# Sequential mutation of an 80-residue minibinder against the flagellar chaperone FlgN

The target is the flagellar biogenesis chaperone FlgN from Desulfuromonadia, possibly a single domain of it.

Target sequence: MDKGLSRLVELLNARGASMEEMVRLLEEERASIVALQAERLQAAVEQKVQVAARMEALDGDCRRVIADEARVRGLGEATLSPLLAGNPSPEKTELAGLQTKLSTLAQEIKGMIADNRRLLETSMVTVGRSLAFFQSRLTVAETYGNSGSMVERSSGGILRKEI

Starting design: MRFKERMEEARREYKEVERRIRRYLSSLLVKIRKAAKRGDPGAAKEVLKILDFYVHLRLSLFRSYMFDYVFSDPDFLSSF

Modelled complex:
Amino acid sequence: MDKGLSRLVELLNARGASMEEMVRLLEEERASIVALQAERLQAAVEQKVQVAARMEALDGDCRRVIADEARVRGLGEATLSPLLAGNPSPEKTELAGLQTKLSTLAQEIKGMIADNRRLLETSMVTVGRSLAFFQSRLTVAETYGNSGSMVERSSGGILRKEI
Amino acid sequence: MRFKERMEEARREYKEVERRIRRYLSSLLVKIRKAAKRGDPGAAKEVLKILDFYVHLRLSLFRSYMFDYVFSDPDFLSSF
């Protein structure tokens, strides 16, 4: 039993679980934007920050284990792939599978972040236009409300008294 | 570093835009409260929901840029 590689398997499994949680949170974020639910969106974003902090801590632990194992083996590089070279073992087989799985998850997460960003940008433009329109209507209503009447400005509109 | 500089610039721009939006929304809130007293409190409530949602969109966008650069690297295992 290789205790160093077994510890790394444990850490990368935990990292993978945190990445799967990030996928779920990105889906929740998207749903919150579509539903226009501010509290739901806020909660999803806060949870994403917490998951990211957990990922960072796990990455620190991974780097320490990798560095220790590389040193014990006399390797010049303190990275994962050189540790998998040489005689096969159950731990090395599992680590190679995790390397592939986590890379696939990372690519999925990157795509989801980009997709949600585009949705955020579009939503902000739409909401921003709605606010500008409302501001314009309030300015007109305030001006003519003070003078006691409103004047229709463009064809197709209906003049309203005092708004 | 170009990446770090872009993140810092985006953060400053976000904060400045947020301040402008909040000032604008405060002014609009006064006008909405006047309109609500005249008989449309539902419209005021709806605009406040829109304002709150807009702020959260801005925060989410900022964090999207942060996550894109810091935590979603497909090659993260090769950086160990």
């Amino acid at each position: 039993m290789d205790k160093g590689l077994s510890r790394l398997v444990e850490l990368l499994n935990a990292r993978g679980a945190s990445m799967e949680e990030m996928v779920r949170l990105l889906e929740e974020e998207r749903a919150s934007i579509v539903a226009l639910q501010a509290e739901r969106l806020q909660a999803a974003v806060e949870q994403k920050v917490q998951v990211a902090a957990r990922m960072e801590a796990l990455d620190g632990d991974c780097r320490r284990v990798i560095a220790d194992e590389a040193r014990v083996r006399g390797l010049g590089e303190a990275t994962l792939s050189p540790l998998l070279a040489g005689n096969p073992s159950p731990e090395k087989t599992e680590l190679a599978g995790l390397q592939t799985k986590l890379s696939t998850l990372a690519q999925e997460i990157k795509g989801m972040i980009a997709d949600n960003r585009r949705l955020l940008e579009t939503s902000m433009v739409t909401v921003g236009r709605s606010l500008a329109f409302f501001q314009s209507r309030l300015t007109v209503a305030e001006t003519y409300g003070n003078s006691g009447s409103m004047v229709e400005r463009s064809s197709g509109g209906i003049l309203r008294k005092e708004i | 570093m170009r990446f770090k500089e872009r993140m810092e610039e985006a953060r400053r721009e976000y904060k400045e835009v947020e301040r402008r939006i909040r000032r604008y929304l405060s002014s609009l809130l006064v006008k909405i409260r006047k309109a609500a007293k005249r008989g449309d409190p539902g419209a005021a409530k709806e605009v406040l929901k829109i304002l709150d949602f807009y702020v959260h969109l801005r925060l989410s966008l900022f964090r999207s840029y942060m996550f894109d650069y810091v935590f979603s690297d497909p090659d993260f295992l090769s950086s160990f």

Every structure and every binding outcome below is a computer prediction; none has been measured.

Trial 1. The starting design serves as the first reference, and the mutation is S72L. S72 sits in the loop after the binder's second helix, where it rests against the target's K110. The mutant is predicted to bind about as tightly as the reference, which therefore stays in place. In the model, L72 reaches the target's I113 instead, and F76 of the binder gains D59 while F80 loses C62. Exchanging one small contact for another probably leaves little net effect.

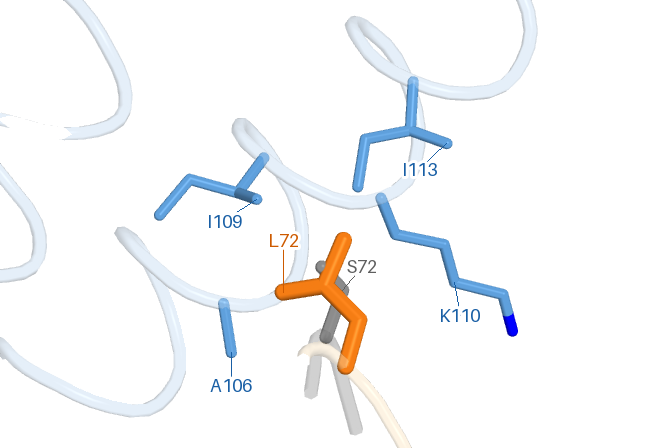
Close-up of S72L, with the old side chain in gray, the new one in orange and the target's A106, I109, K110 and I113 in blue. Here and below, any dashes link polar atoms that lie close in one sampled model; only those that persist from model to model count as bonds in the text.

Trial 2. Y24E changes a residue on the binder's first helix. Y24 lies at the margin of the interface, with only a faint contact to the target's Q135. The mutant is predicted to bind far more tightly than the reference, and Y24E is carried forward. E24 itself makes no lasting contact with the target, and F76 loses its contact with M19, so the contacts do not explain the gain. One possibility is that a charged side chain suits this water-facing edge better than an aromatic ring.

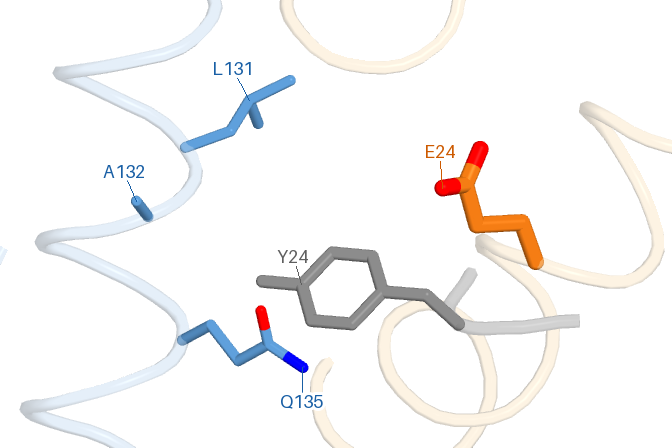
Close-up of Y24E with the target's L131, A132 and Q135.

Trial 3. K31V and D40V are made together. K31, on the first helix, hydrogen-bonds to the target's T139, whereas D40, in the loop between the helices, does not touch the target. Predicted binding is essentially unchanged, and the reference is kept. V31 now lies against the target's L138, D40V adds no contact, and L51 loses L131. The nonpolar contact at position 31 may make up for the lost hydrogen bond, though the pairing leaves each mutation's share unknown.

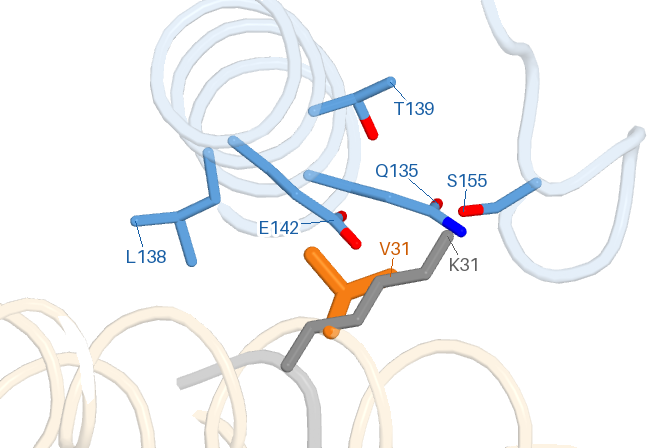
Close-up of K31V with the target's Q135, L138, T139, E142 and S155.

Trial 4. L57R/L61H alters two leucines on the second helix. L57 contacts the target's I33, S123 and V127; L61, one turn further on, contacts R117, L120, E121 and M124. The double mutant is predicted to bind far more weakly, and the reference stands. Neither new side chain is placed reliably enough for its contacts to be read. A likely reason is that charged or polar groups are a poor replacement for leucine against these largely nonpolar neighbors, but the two effects cannot be separated.

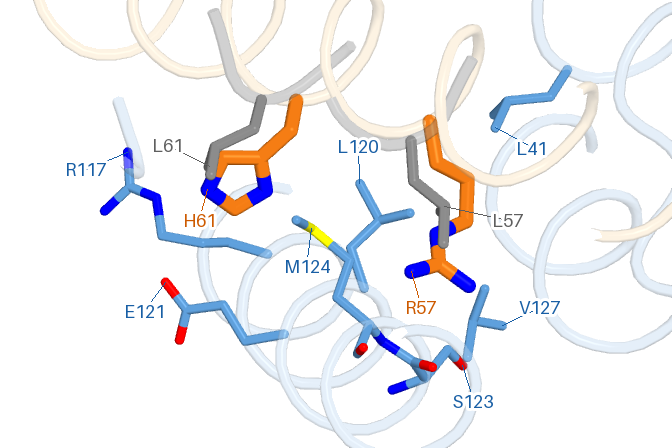
Close-up of L57R/L61H with the target's L41, R117, L120, E121, S123, M124 and V127.

Trial 5. P74Q falls in the C-terminal loop, at a proline that has no lasting contact with the target. With this mutation the design is predicted to bind more tightly than the reference, and P74Q joins Y24E in the new one. Q74 comes only lightly against the target's E56 and R63. Nearby, F67 gains A52, and F76 gains C62 and R63, while F80 loses C62. The polar glutamine probably suits its charged neighbors, although contacts this light may not account for the whole gain.

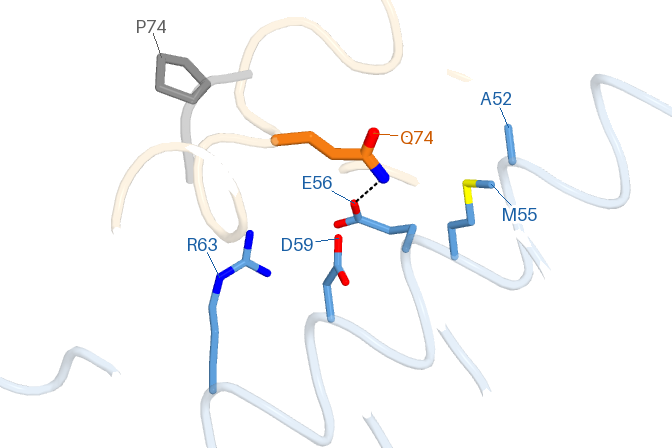
Close-up of P74Q, the old binder laid onto the new pose, with the target's A52, M55, E56, D59 and R63.

Trial 6. L61N tests one of the second-helix leucines alone. In the current reference, L61 touches the target's L120, E121 and M124. The mutant is predicted to bind more weakly, so the reference does not change. N61 keeps only M124. F71 gains I113 and F76 gains R15, but L51 loses L131, and F76 gives up C62 and R63. The shorter, polar asparagine likely fills this nonpolar spot less well than leucine.

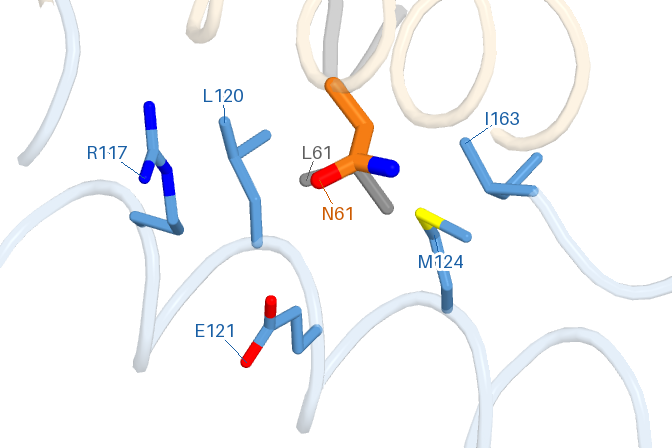
Close-up of L61N with the target's R117, L120, E121, M124 and I163.

Trial 7. L61N/S72L combines the previous mutation with the one from the first trial. L61 has the same three contacts as before, while S72 has no lasting contact in this reference. The pair is predicted to bind more weakly, and the reference remains. N61 holds L120 and M124, and L72 reaches the target's K110. As with L61N alone, L51 loses L131 and F76 loses C62 and R63. The added leucine apparently does not make up for the polar residue at position 61.

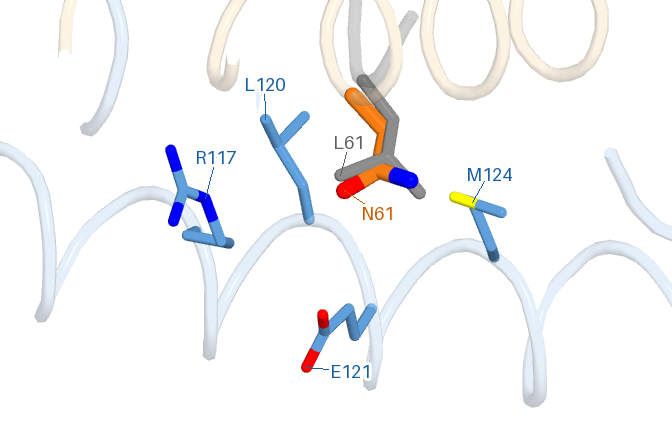
Close-up of L61N, from the L61N/S72L pair, with the target's R117, L120, E121 and M124.

Trial 8. S64K replaces a small serine on the second helix. S64 hydrogen-bonds to the target's R117 through both its backbone and its side chain. The lysine mutant is predicted to bind far more weakly, leaving the reference as it was. The model does not settle K64 into a dependable position, so no new contacts can be named. The likely problem is a long, positively charged side chain placed beside a positively charged arginine.

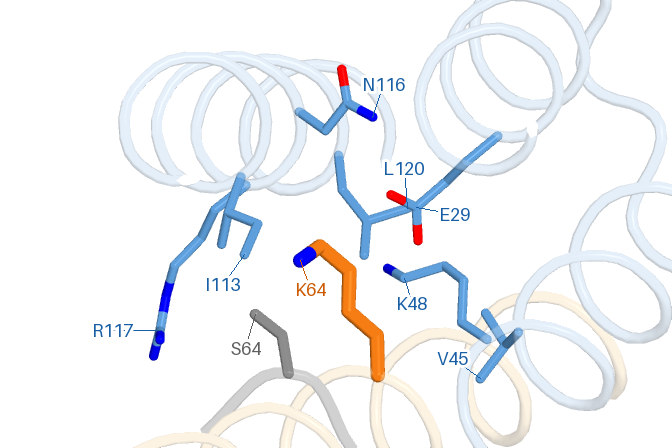
Close-up of S64K with the target's E29, V45, K48, I113, N116, R117 and L120.

Trial 9. D75L lies in the C-terminal loop, where D75 has a slight contact with the target's R63. It is predicted to bind far more weakly, and the reference is retained. L75 does find partners: it rests on I109 and K110, and its backbone hydrogen-bonds to R15. Yet the binder moves on the target, F53 loses I33, and H56 loses Q42, including a hydrogen bond. The new leucine contacts may come at the expense of better ones elsewhere.

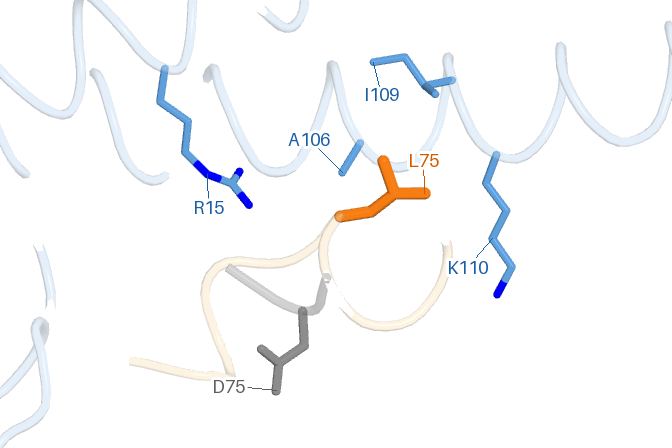
Close-up of D75L, the old binder laid onto the new pose, with the target's R15, A106, I109 and K110.

Trial 10. S64R returns to the serine whose backbone and side chain both hydrogen-bond to the target's R117. Arginine here is predicted to bind far more weakly, and the reference is not replaced. The side chain of R64 hydrogen-bonds to the backbone of I113 and lies against R117 and L120, but the binder is displaced. Y54 loses M124, R63 loses V49, and F76 loses C62. Bulk and positive charge next to R117 again offer the likeliest explanation.

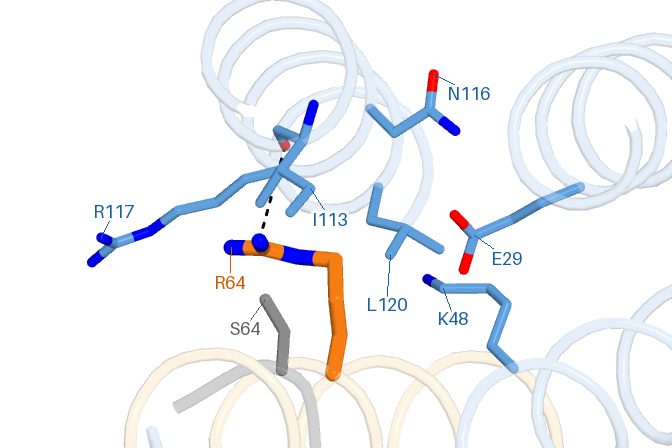
Close-up of S64R with the target's E29, K48, I113, N116, R117 and L120.

Trial 11. L61N/S64K joins two mutations already seen separately. L61 contacts the target's L120, E121 and M124, and S64 hydrogen-bonds to R117. Together they are predicted to bind far more weakly than the reference, which is unchanged. Neither new side chain has a trustworthy position, so the contacts offer no explanation. S64K alone had already brought a loss of similar size, which suggests that lysine accounts for much of this one.

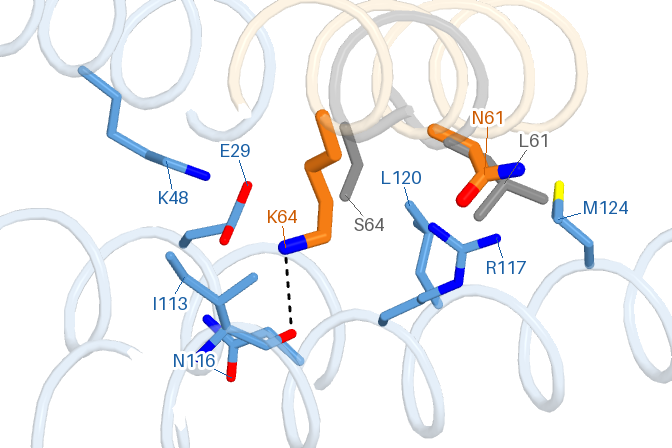
Close-up of L61N/S64K with the target's E29, K48, I113, N116, R117, L120 and M124.

Trial 12. V47A trims a side chain near the start of the second helix, where V47 lies against the target's F134. Predicted binding stays level with the reference, and the mutation is not carried forward. A47 no longer reaches the target. Y54 also loses M124 and L77 loses R15, while F71 gains M55. The small valine contact with F134 probably contributes little.

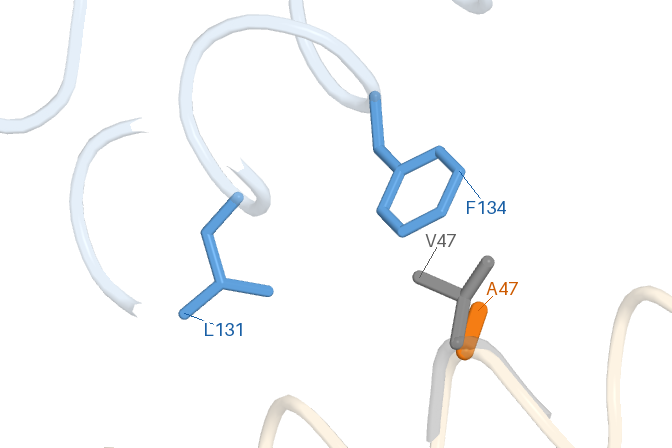
Close-up of V47A with the target's L131 and F134.

Trial 13. L61N/L77S changes two leucines, one on the second helix and one in the C-terminal loop. L61 contacts the target's L120, E121 and M124; L77 contacts R15, M19 and L102. The pair is predicted to bind far more weakly, and the reference holds. N61 keeps M124, and S77 has only a passing contact with S103 and A106. F80 gains D59 and C62, but F76 loses C62, R63 and I66. Since L61N alone cost less, the small, polar serine probably adds to the penalty.

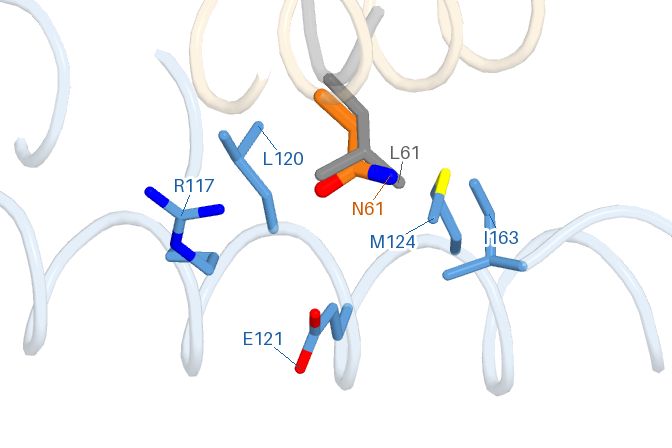
Close-up of L61N, from the L61N/L77S pair, with the target's R117, L120, E121, M124 and I163.

Trial 14. L51V/F80Q pairs a second-helix mutation with one at the last residue. L51 lies against the target's L131, and F80 against L80, Q99 and L102. The double mutant is predicted to bind far more tightly, and both changes enter the reference. V51 keeps L131, whereas Q80 has no lasting contact. The binder also settles differently, bringing its first helix into play: F3 meets A52, K4 meets E56, and M7 meets A53. These contacts may underlie the gain, but neither mutation can be credited alone.

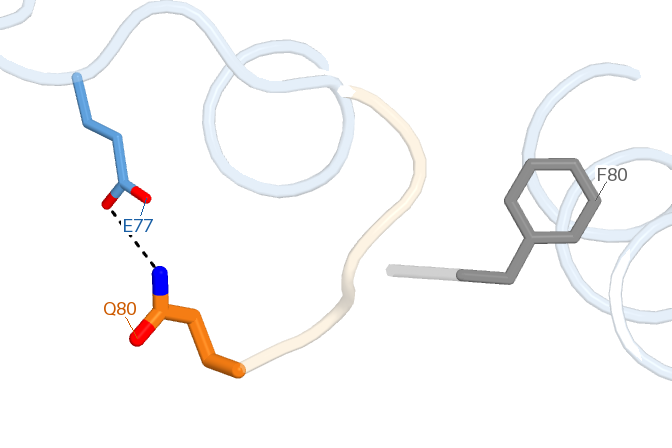
Close-up of F80Q, the old binder laid onto the new pose, with the target's E77.

Trial 15. S79I affects the C-terminal loop, where S79 has a glancing contact with the target's S81 and Q99. The mutant is predicted to bind far more weakly than the new reference, which is kept. I79 rests against R15, and the binder moves. F3 gains A53, L61 gains L120 and R63 gains V49, but K4 loses E56, M7 loses A53 and K31 loses Q135. The bulkier, nonpolar side chain may disturb the first-helix contacts.

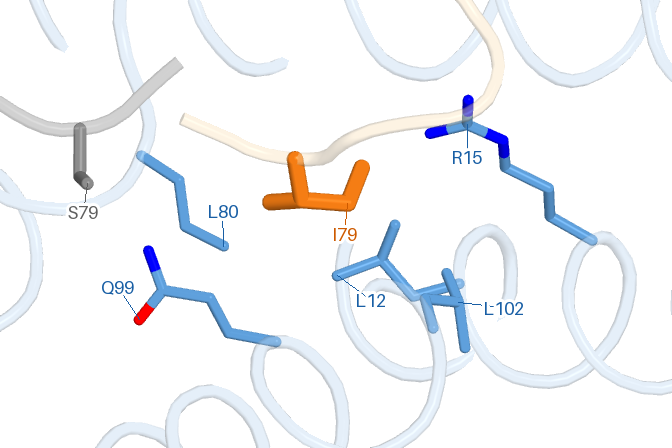
Close-up of S79I, the old binder laid onto the new pose, with the target's L12, R15, L80, Q99 and L102.

Trial 16. L25Y is on the first helix, at a leucine that does not touch the target. It is predicted to bind far more weakly, and the reference persists. Y25 makes no target contact either. L57 gains M124 and L61 gains L120, while L28 loses L131, K31 loses Q135 and M66 loses V49. The effect must be indirect; perhaps the larger aromatic ring fits poorly within the binder itself.

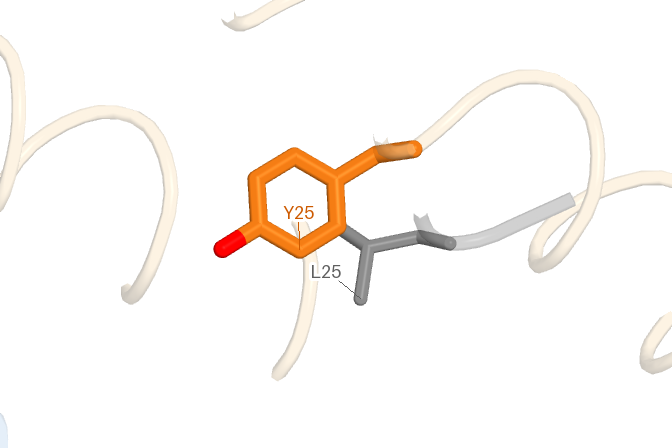
Close-up of L25Y, where no target residue is close enough to be drawn.

Trial 17. A43E/S64K places a glutamate near the start of the second helix and a lysine at position 64. A43 has no target contact; S64 hydrogen-bonds to R117 as before. The pair is predicted to bind far more weakly, so the reference is unaltered. E43 forms a salt bridge with the target's R137, and K64 forms one with E29, yet K64 also sits close to the like-charged K48. The binder moves, and K4, M7 and K31 lose E56, A53 and Q135. The new salt bridges seemingly cannot offset lysine's poor fit in this positively charged corner.

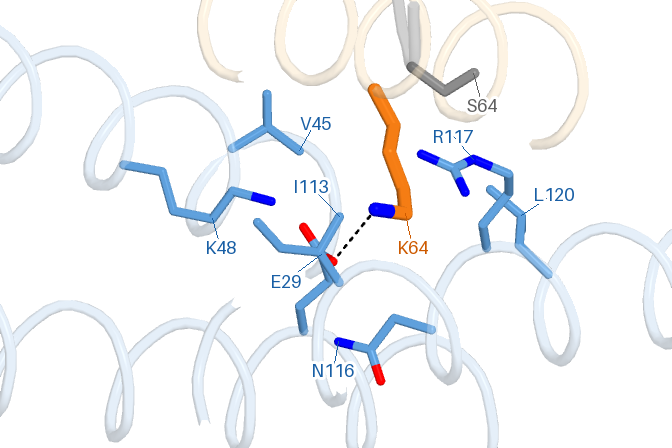
Close-up of S64K, from the A43E/S64K pair, the old binder laid onto the new pose, with the target's E29, V45, K48, I113, N116, R117 and L120.

Trial 18. K31E reverses a charge on the first helix. K31 lies along the target's Q135 and L138, hydrogen-bonds to T139 and forms a salt bridge with E142. The mutant is predicted to bind about as tightly as the reference, and K31 is retained. E31 keeps L138 but comes near the like-charged E142. K34 of the binder now forms a salt bridge with E142, which may compensate.

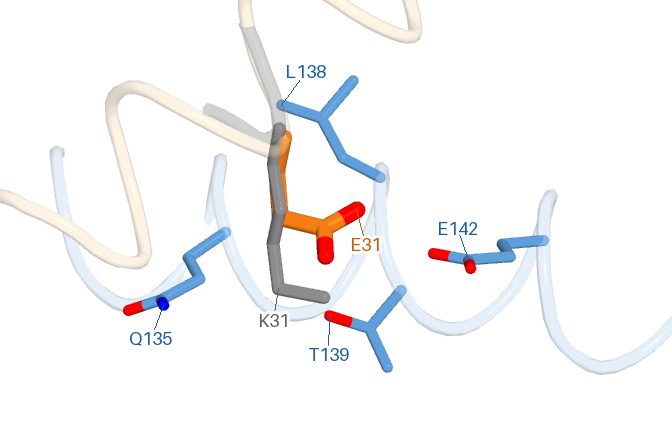
Close-up of K31E with the target's Q135, L138, T139 and E142.

The best design overall is the reference set in trial 14, which carries Y24E, L51V, P74Q and F80Q. It is predicted to bind far more tightly than the starting design.

Final design: MRFKERMEEARREYKEVERRIRRELSSLLVKIRKAAKRGDPGAAKEVLKIVDFYVHLRLSLFRSYMFDYVFSDQDFLSSQ

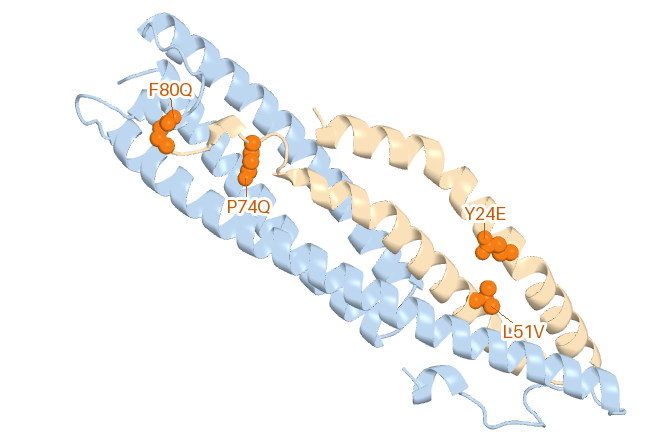
The whole final complex, with the target in pale blue, the binder in pale orange and the side chains that differ from the start as orange spheres.

What this target wants from a binder, according to the predictions, is first a nonpolar face on the second helix. I50, V51, F53, Y54, L57 and L61 line up against target residues such as I33, L36, M124, V127 and L131. Position 61 favors leucine, since asparagine is unfavorable in every trial that includes it. Polar replacements at 57 and 61 together are also costly. Position 47 is more forgiving, as alanine serves about as well as valine.

Further along, position 64 needs a small side chain beside the target's R117: lysine and arginine both fail in the predictions, even where lysine finds an acidic partner. D68 offers R117 a salt bridge, although no mutation tests it. F67, F71 and F76 supply aromatic bulk against target residues such as M19, A52, M55 and I66, also untested. L77 probably needs to stay nonpolar, but its only replacement came with L61N.

Elsewhere in the C-terminal loop, the predictions favor glutamine at 74 and disfavor leucine at 75 and isoleucine at 79, so added nonpolar bulk is a risk there. Position 72 accepts serine or leucine. Glutamine at 80 belongs to a favorable pair with valine at 51, and their shares are unknown.

On the first helix, F3, K4 and M7 add contacts with the target's A52, A53 and E56. Glutamate is favored at 24, and leucine is preferred to tyrosine at 25, though neither residue holds the target directly. Position 31 tolerates lysine or glutamate, and probably valine. Across all these positions, a new contact is no guarantee of a better design: several mutations gain one and are still predicted to bind more weakly.